User: The target is YojE, with this sequence: MTSVNELAAAYRSLWKNRQLDVDDMSSLHEAIRDDLLDARTHPRARKSLHQKYVLAVERILESAVRHDHQLQLISLHTKKLRELIQNEGRNHS
The starting nanobody, numbered sequentially along its chain, is: DVQLVESGGGLVNPGGSLRLSCAASGRTSDIDAMGWFRQAPGKEREFVVAIYFAGLTEDAVSLEGRFTISRDNAKNTVYLQINSLRPEDTAVYYCASQTDSLSFSSMTNGKPDYWGQGTLVTVSS

Modelled complex:
């Protein structure tokens, strides 16, 4: 069992030059969503969902985060990717 | 649809402990999270603790870690262990579940998809 607070701290540690207000499940989901959508990038320069997913997983795997937290972070990103792909298929959600 | 049935409520002395159970039935494969809320007389329902997929847990900071959630996947049941009970913990405790859908919010914002009928916990004064 891992608390969301512990996993949020692991997620924040992936980012050396960002201060993230990520400390609960809702903020963790939103941070992952924004990263996968490339929300901080100009719309014309944004990478695809799948490109961002690969980059996120590589960041996690290359980090010093504990392996059990790495698996949990990858699971969250995978679930979020699936949800975002499903949302695109609905036209309006 | 998901049905949630709580049990284990009752009268306890201050400083005591209690374990509540919540059995889920129906379309349980769609459940993304399960958790516990409580409602004291005259107050709004408030978040207590949740367990998400991958074994992640979240508890209300104001409850100081006295409330612990666990899960038995074989029984589709979650448990709430309540320790160091205080009179202010007197409330109806509700089990809740959140379906694996397009939701981007945690259970902490009070919007689960399904609710149980509640079980009363009374802490004597």
């Amino acid at each position: 069992m891992t608390s969301v607070n512990e996993l949020a701290a692991a997620y924040r540690s992936l980012w050396k030059n960002r201060q993230l207000d990520v400390d609960d499940m809702s903020s963790l989901h939103e941070a992952i969503r924004d990263d996968l959508l490339d929300a901080r990038t100009h719309p014309r320069a944004r990478k695809s969902l799948h490109q961002k997913y690969v980059l996120a997983v590589e960041r996690i795997l290359e980090s010093a985060v504990r392996h059990d937290h790495q698996l949990q972070l990858i699971s969250l990103h995978t679930k979020k990717l699936r949800e975002l792909i499903q949302n695109e298929g609905r036209n309006h959600s | 649809d998901v049905q949630l049935v709580e049990s284990g409520g009752g009268l306890v002395n201050p400083g005591g402990s209690l374990r509540l159970s919540c059995a889920a039935s129906g379309r349980t494969s769609d459940i993304d999270a399960m958790g516990w809320f409580r409602q004291a007389p005259g107050k709004e329902r408030e978040f207590v603790v949740a367990i998400y997929f991958a074994g992640l847990t979240e508890d209300a900071v104001s409850l100081e870690g006295r409330f612990t959630i666990s899960r038995d996947n074989a029984k589709n049941t979650v448990y709430l262990q309540i320790n160091s009970l205080r009179p202010e913990d007197t409330a109806v405790y509700y089990c809740a579940s959140q379906t694996d859908s397009l939701s981007f919010s945690s259970m902490t914002n009070g919007k689960p998809d399904y609710w149980g009928q509640g079980t009363l916990v009374t802490v004597s004064s």

Reply: All structures and binding effects here are computed estimates that would need confirming by experiment.

User: Does the Y52F, T57G mutant bind better or worse than the starting design?

Reply: Worse; predicted binding drops. In the starting CDR2, Tyr52 rests against target Met25, while Thr57 touches Met1 and forms backbone hydrogen bonds with Thr2 and Val4. The mutant has no reliable pose, so neither mutation can be singled out.

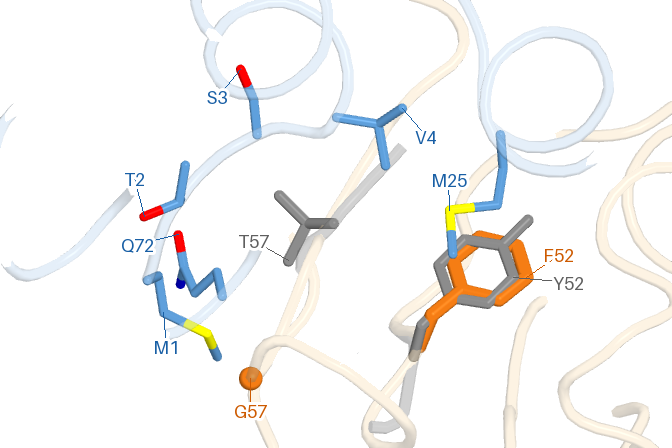
Y52F and T57G overlaid on the starting pose near target Met1 and Met25, with old side chains gray, new ones orange and target residues blue. Only one of the repeated predictions is pictured each time, with dashes for its possible hydrogen bonds; some don't hold up in repeat predictions, and the text doesn't count them.

User: Which direction does affinity move with L56I?

Reply: Sharply upward in the prediction, making this the current lead. Like leucine, Ile56 packs against target Leu7, Met25 and Leu76, but it trades Thr2 and Gln72 for Val4. Branching nearer the backbone may suit this hydrophobic patch. Binder Asn109 also gains a hydrogen bond to target Ser26.

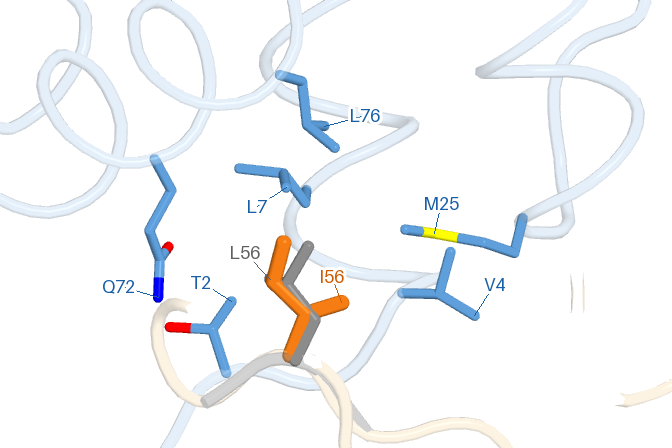
L56I among target Val4, Leu7, Met25 and Leu76.

User: Is the binder improved by A54L with G55N?

Reply: It appears so, and both mutations join the current lead. Leu54 keeps the backbone hydrogen bond to target Gln72 and adds packing against Leu71 and Gln72. Asn55 keeps the backbone bond to Thr2 and reaches Met1. The larger side chains probably cover more target surface, though binder Ile56 loses touch with Leu76.

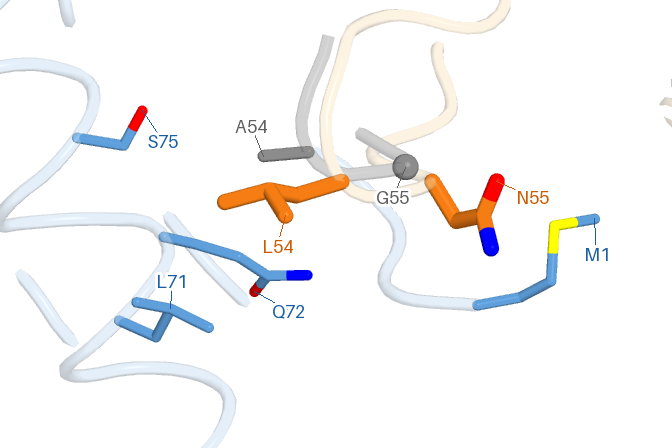
A54L and G55N beside target Met1, Leu71 and Gln72.

User: Do F53Y, L54E, T57D and S106I together improve affinity?

Reply: No, predicted affinity drops steeply. In the current lead, Phe53 lies against target Ser75, Leu76 and Lys79, and Ser106 in CDR3 against Met25 and Ser26. New charges beside target Leu71 and Met1 could be costly, but no dependable pose emerges to show it.

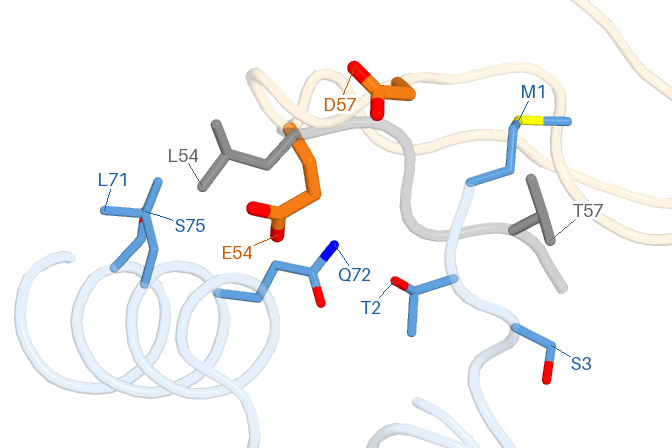
L54E and T57D overlaid on the lead's pose near target Met1, Leu71 and Gln72.

User: After T57G alone, how well does it bind?

Reply: Probably far less well, and the model cannot place it with confidence. Glycine removes the side chain that meets target Met1, and its flexibility may loosen the backbone pairing with Thr2 and Val4.

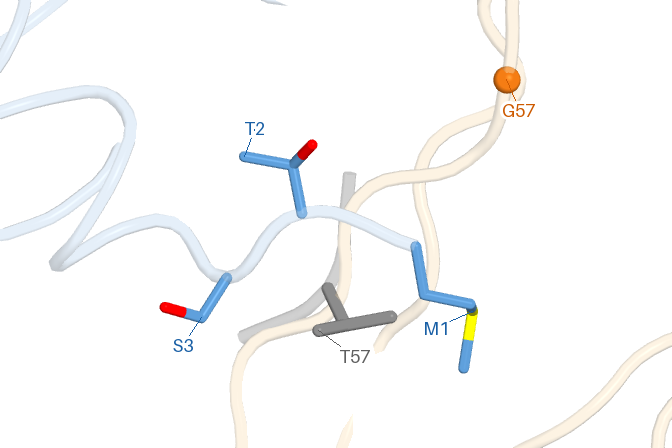
T57G overlaid on the lead's pose beside target Met1, Thr2 and Ser3.

User: Is Y52N with L102V better or worse than the current lead?

Reply: Much worse, by prediction. Asn52 only grazes target Met25, where tyrosine packs. Val102 gives up leucine's contact with Gln86 and merely brushes Lys79 and Glu83. Binder Phe53 also slips off Ser75 and Leu76 as Leu54 moves onto them. The smaller side chains may leave the interface underfilled.

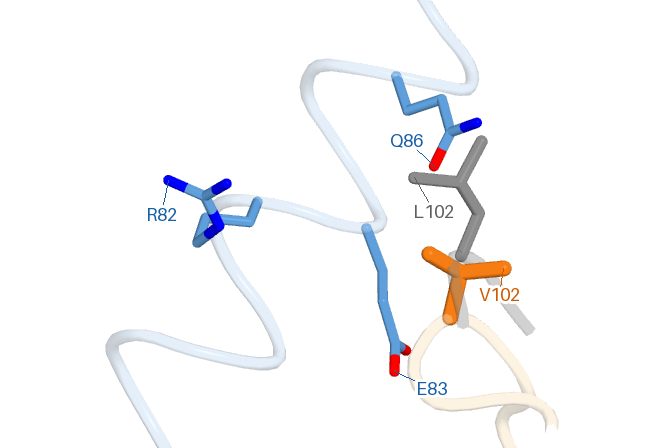
L102V near target Arg82, Glu83 and Gln86.

User: Which way does T57P move affinity?

Reply: Far downward in the prediction, with no trustworthy pose. Proline lacks a backbone NH and constrains the chain, which likely disrupts the pairing of binder Thr57 with target Thr2 and Val4.

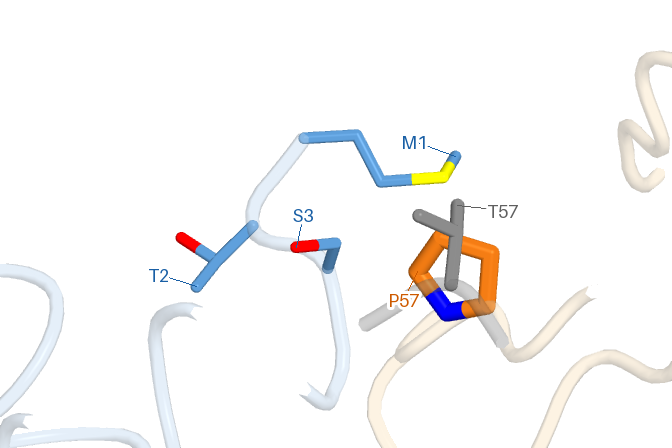
T57P beside target Met1, Thr2 and Ser3.

User: Is the binder improved by L54V, I56H, E58Y and S106T?

Reply: It appears not; modelled binding worsens greatly and the pose is unresolved. In the current lead, Ile56 meets target Val4, Leu7 and Gln72, while Glu58 touches Val4 and hydrogen-bonds to the Met25 backbone. Polar histidine may suit that patch poorly, but any of these mutations could contribute.

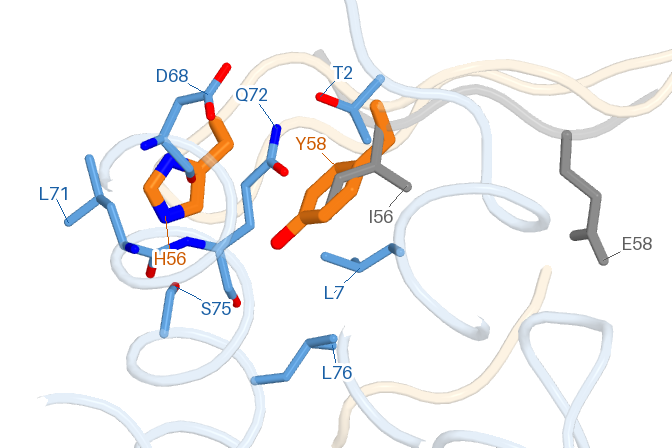
I56H and E58Y overlaid on the lead's pose near target Leu7, Gln72 and Leu76.

User: Does I56Y with E58M improve affinity?

Reply: No, expected affinity falls a long way, and no convincing pose is found. Tyrosine may be too bulky beside target Val4 and Leu7, and methionine cannot match glutamate's hydrogen bonding to the Met25 backbone.

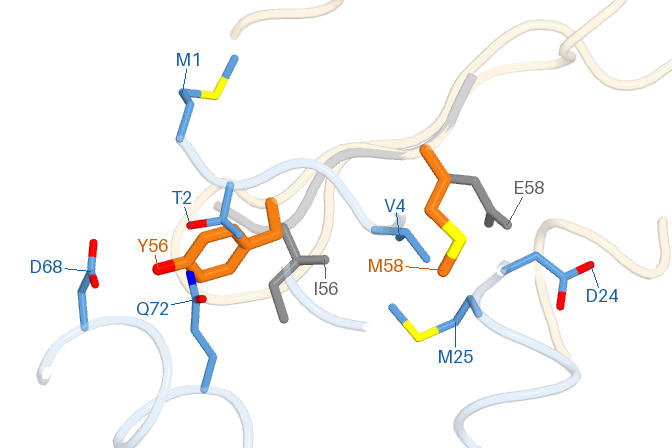
I56Y and E58M overlaid on the lead's pose near target Val4, Met25 and Gln72.

User: After L54Y and T57Q, how well does it bind?

Reply: Probably less well than before. Gln57 preserves threonine's contacts. Tyr54 keeps the backbone bond to target Gln72 but packs against Ser75 instead of Leu71 and Gln72. Binder Phe53 loses Ser75, and binder Asp100 loses a salt bridge to Arg82, so the larger ring may unsettle the fit.

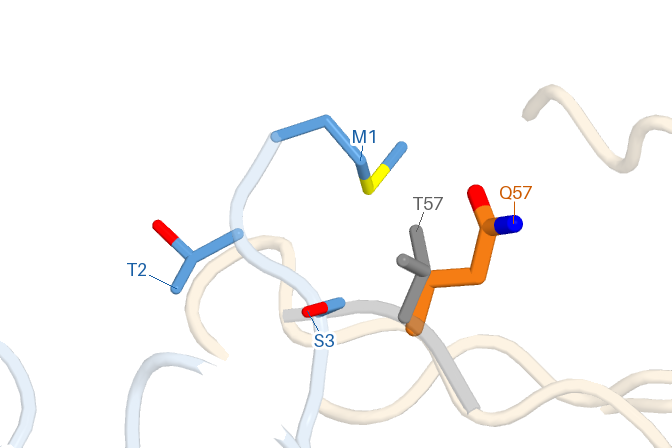
T57Q beside target Met1, Thr2 and Ser3.

User: Is E58Y with L102S better or worse than the current lead?

Reply: Predicted binding is far worse, and the pose is uncertain. The mutations replace Glu58, which hydrogen-bonds to the target's Met25 backbone, and Leu102, which packs against Gln86. Either loss could matter.

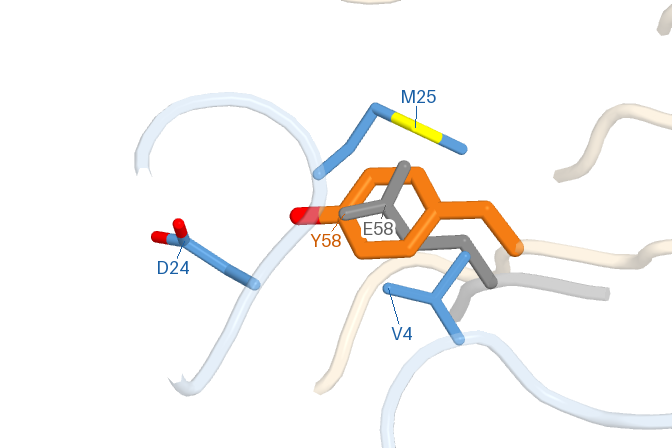
E58Y near target Val4, Asp24 and Met25.

User: Where does affinity go with S106R?

Reply: Downward, according to the model. Serine sits against target Met25 and Ser26, whereas arginine makes no lasting contact, perhaps being too long for the space. Binder Phe104 gains contact with Leu76, apparently without compensating.

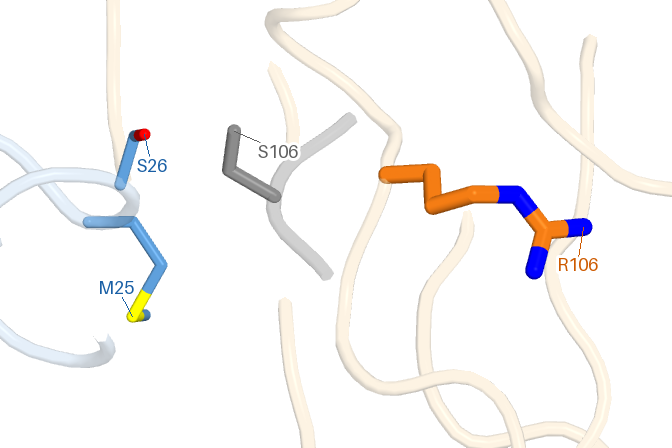
S106R near target Met25 and Ser26.

User: Is the binder improved by Y52L?

Reply: It appears not; computed binding worsens sharply, with no settled pose. Leucine is hydrophobic too, so the packing against target Met25 may depend on tyrosine's ring or hydroxyl.

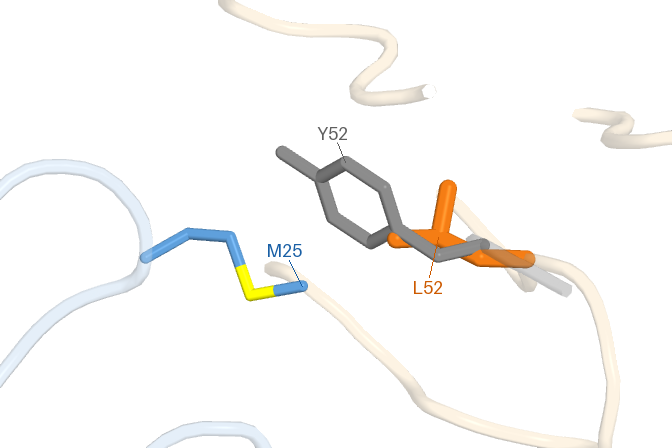
Y52L beside target Met25.

User: Do D32E, I56L, E58Q and L102A improve affinity?

Reply: No, predicted affinity drops heavily, leaving no credible pose. Asp32 in CDR1 forms a salt bridge with target Lys79, which longer glutamate might misalign. The mutant also undoes the favorable L56I, but the individual effects cannot be separated.

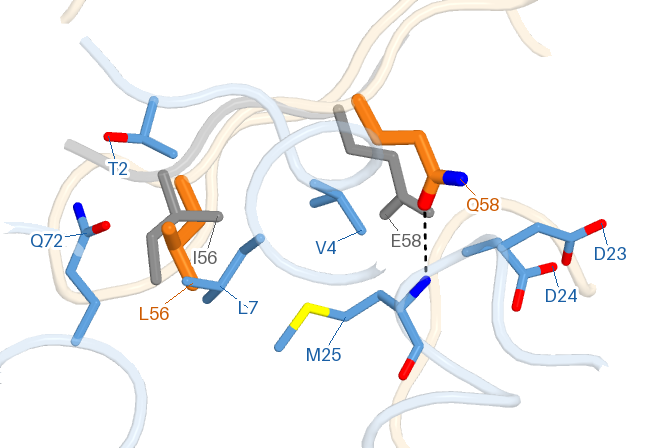
I56L and E58Q near target Val4, Leu7 and Met25.

User: After D30S, F53D, L102T and S106A, how well does it bind?

Reply: Probably better than before, and all four enter the current lead. Asp53 gives up phenylalanine's packing on target Ser75 and Leu76 but forms a salt bridge with Lys79. Thr102 moves from Gln86 to hydrogen-bond with Arg90. Ala106 keeps serine's contacts, and position 30 has no steady contact either way. Binder Phe104 gains backbone hydrogen bonds to Lys80 and Glu83, while binder Asp100 loses its salt bridges to Lys79 and Arg82. The new polar contacts may outweigh these losses, though no single mutation can take the credit.

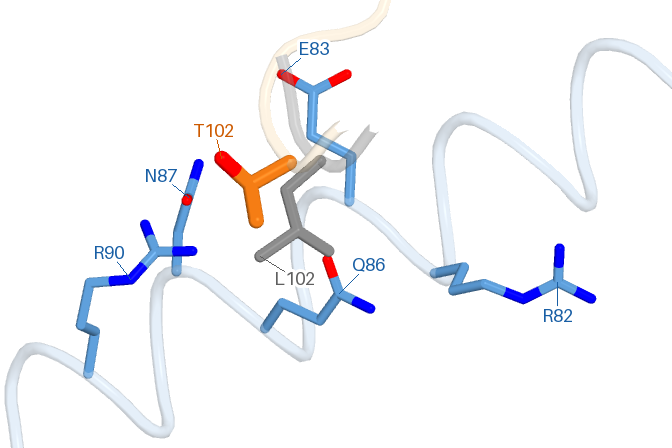
L102T near target Glu83, Gln86 and Arg90.

User: Is the D32N, D53L, F104P, T108A mutant better or worse than the current lead?

Reply: Far worse in the prediction, with no reliable pose. It removes the negative charges pairing with target Lys79, along with the Phe104 ring that packs against His29 and Leu76. Binder Thr108 only skims Ser26, so its replacement plausibly matters less.

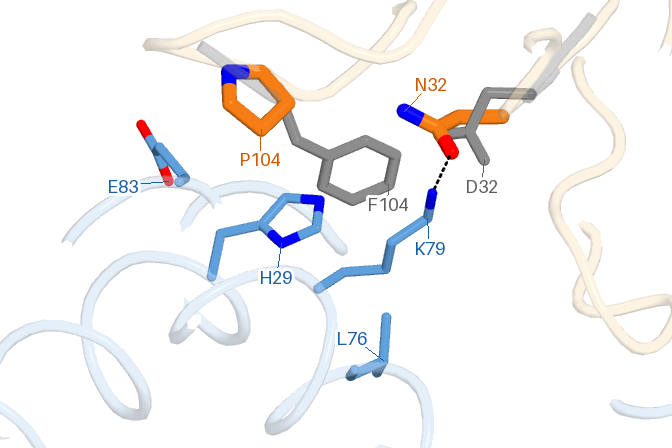
F104P and D32N near target His29, Leu76, Lys79 and Glu83.

User: Which design is best overall?

Reply: The one carrying D30S, F53D, A54L, G55N, L56I, L102T and S106A. It has a confidently modelled interface and is predicted to bind far better than the start: DVQLVESGGGLVNPGGSLRLSCAASGRTSSIDAMGWFRQAPGKEREFVVAIYDLNITEDAVSLEGRFTISRDNAKNTVYLQINSLRPEDTAVYYCASQTDSTSFSAMTNGKPDYWGQGTLVTVSS

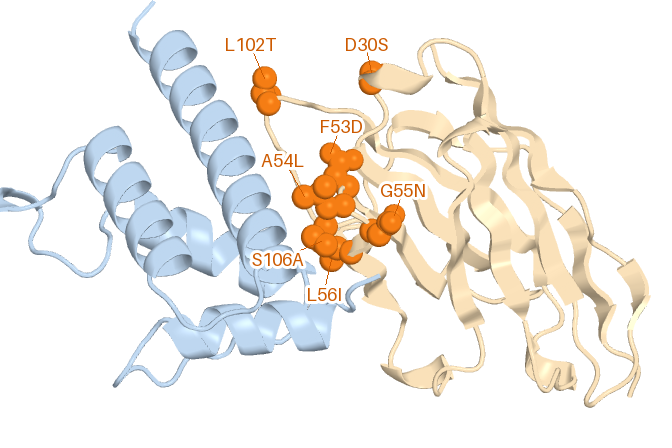
The final complex, with the target pale blue, the binder pale orange and side chains that differ from the start as orange spheres.

User: What does this target want from a binder?

Reply: The predictions favor a CDR2 that pairs with the target's N-terminal backbone through Asn55 and Thr57. Hydrophobic packing surrounds that pairing: Ile56, the clearest single gain, against target Val4, Leu7, Met25 and Leu76, Leu54 against Leu71, and Tyr52 against Met25. Binder Glu58 adds a hydrogen bond to the Met25 backbone.

On evidence from combined mutations, they also favor aspartates at binder positions 32 and 53 facing target Lys79, a polar Thr102 near Arg90, aromatic Phe104 against His29 and Leu76, and a small residue at 106.

They argue against glycine or proline at binder position 57, leucine at 52 and arginine at 106, and less firmly against bulky rings at 54, 56 or 58 and removing the charges facing target Lys79.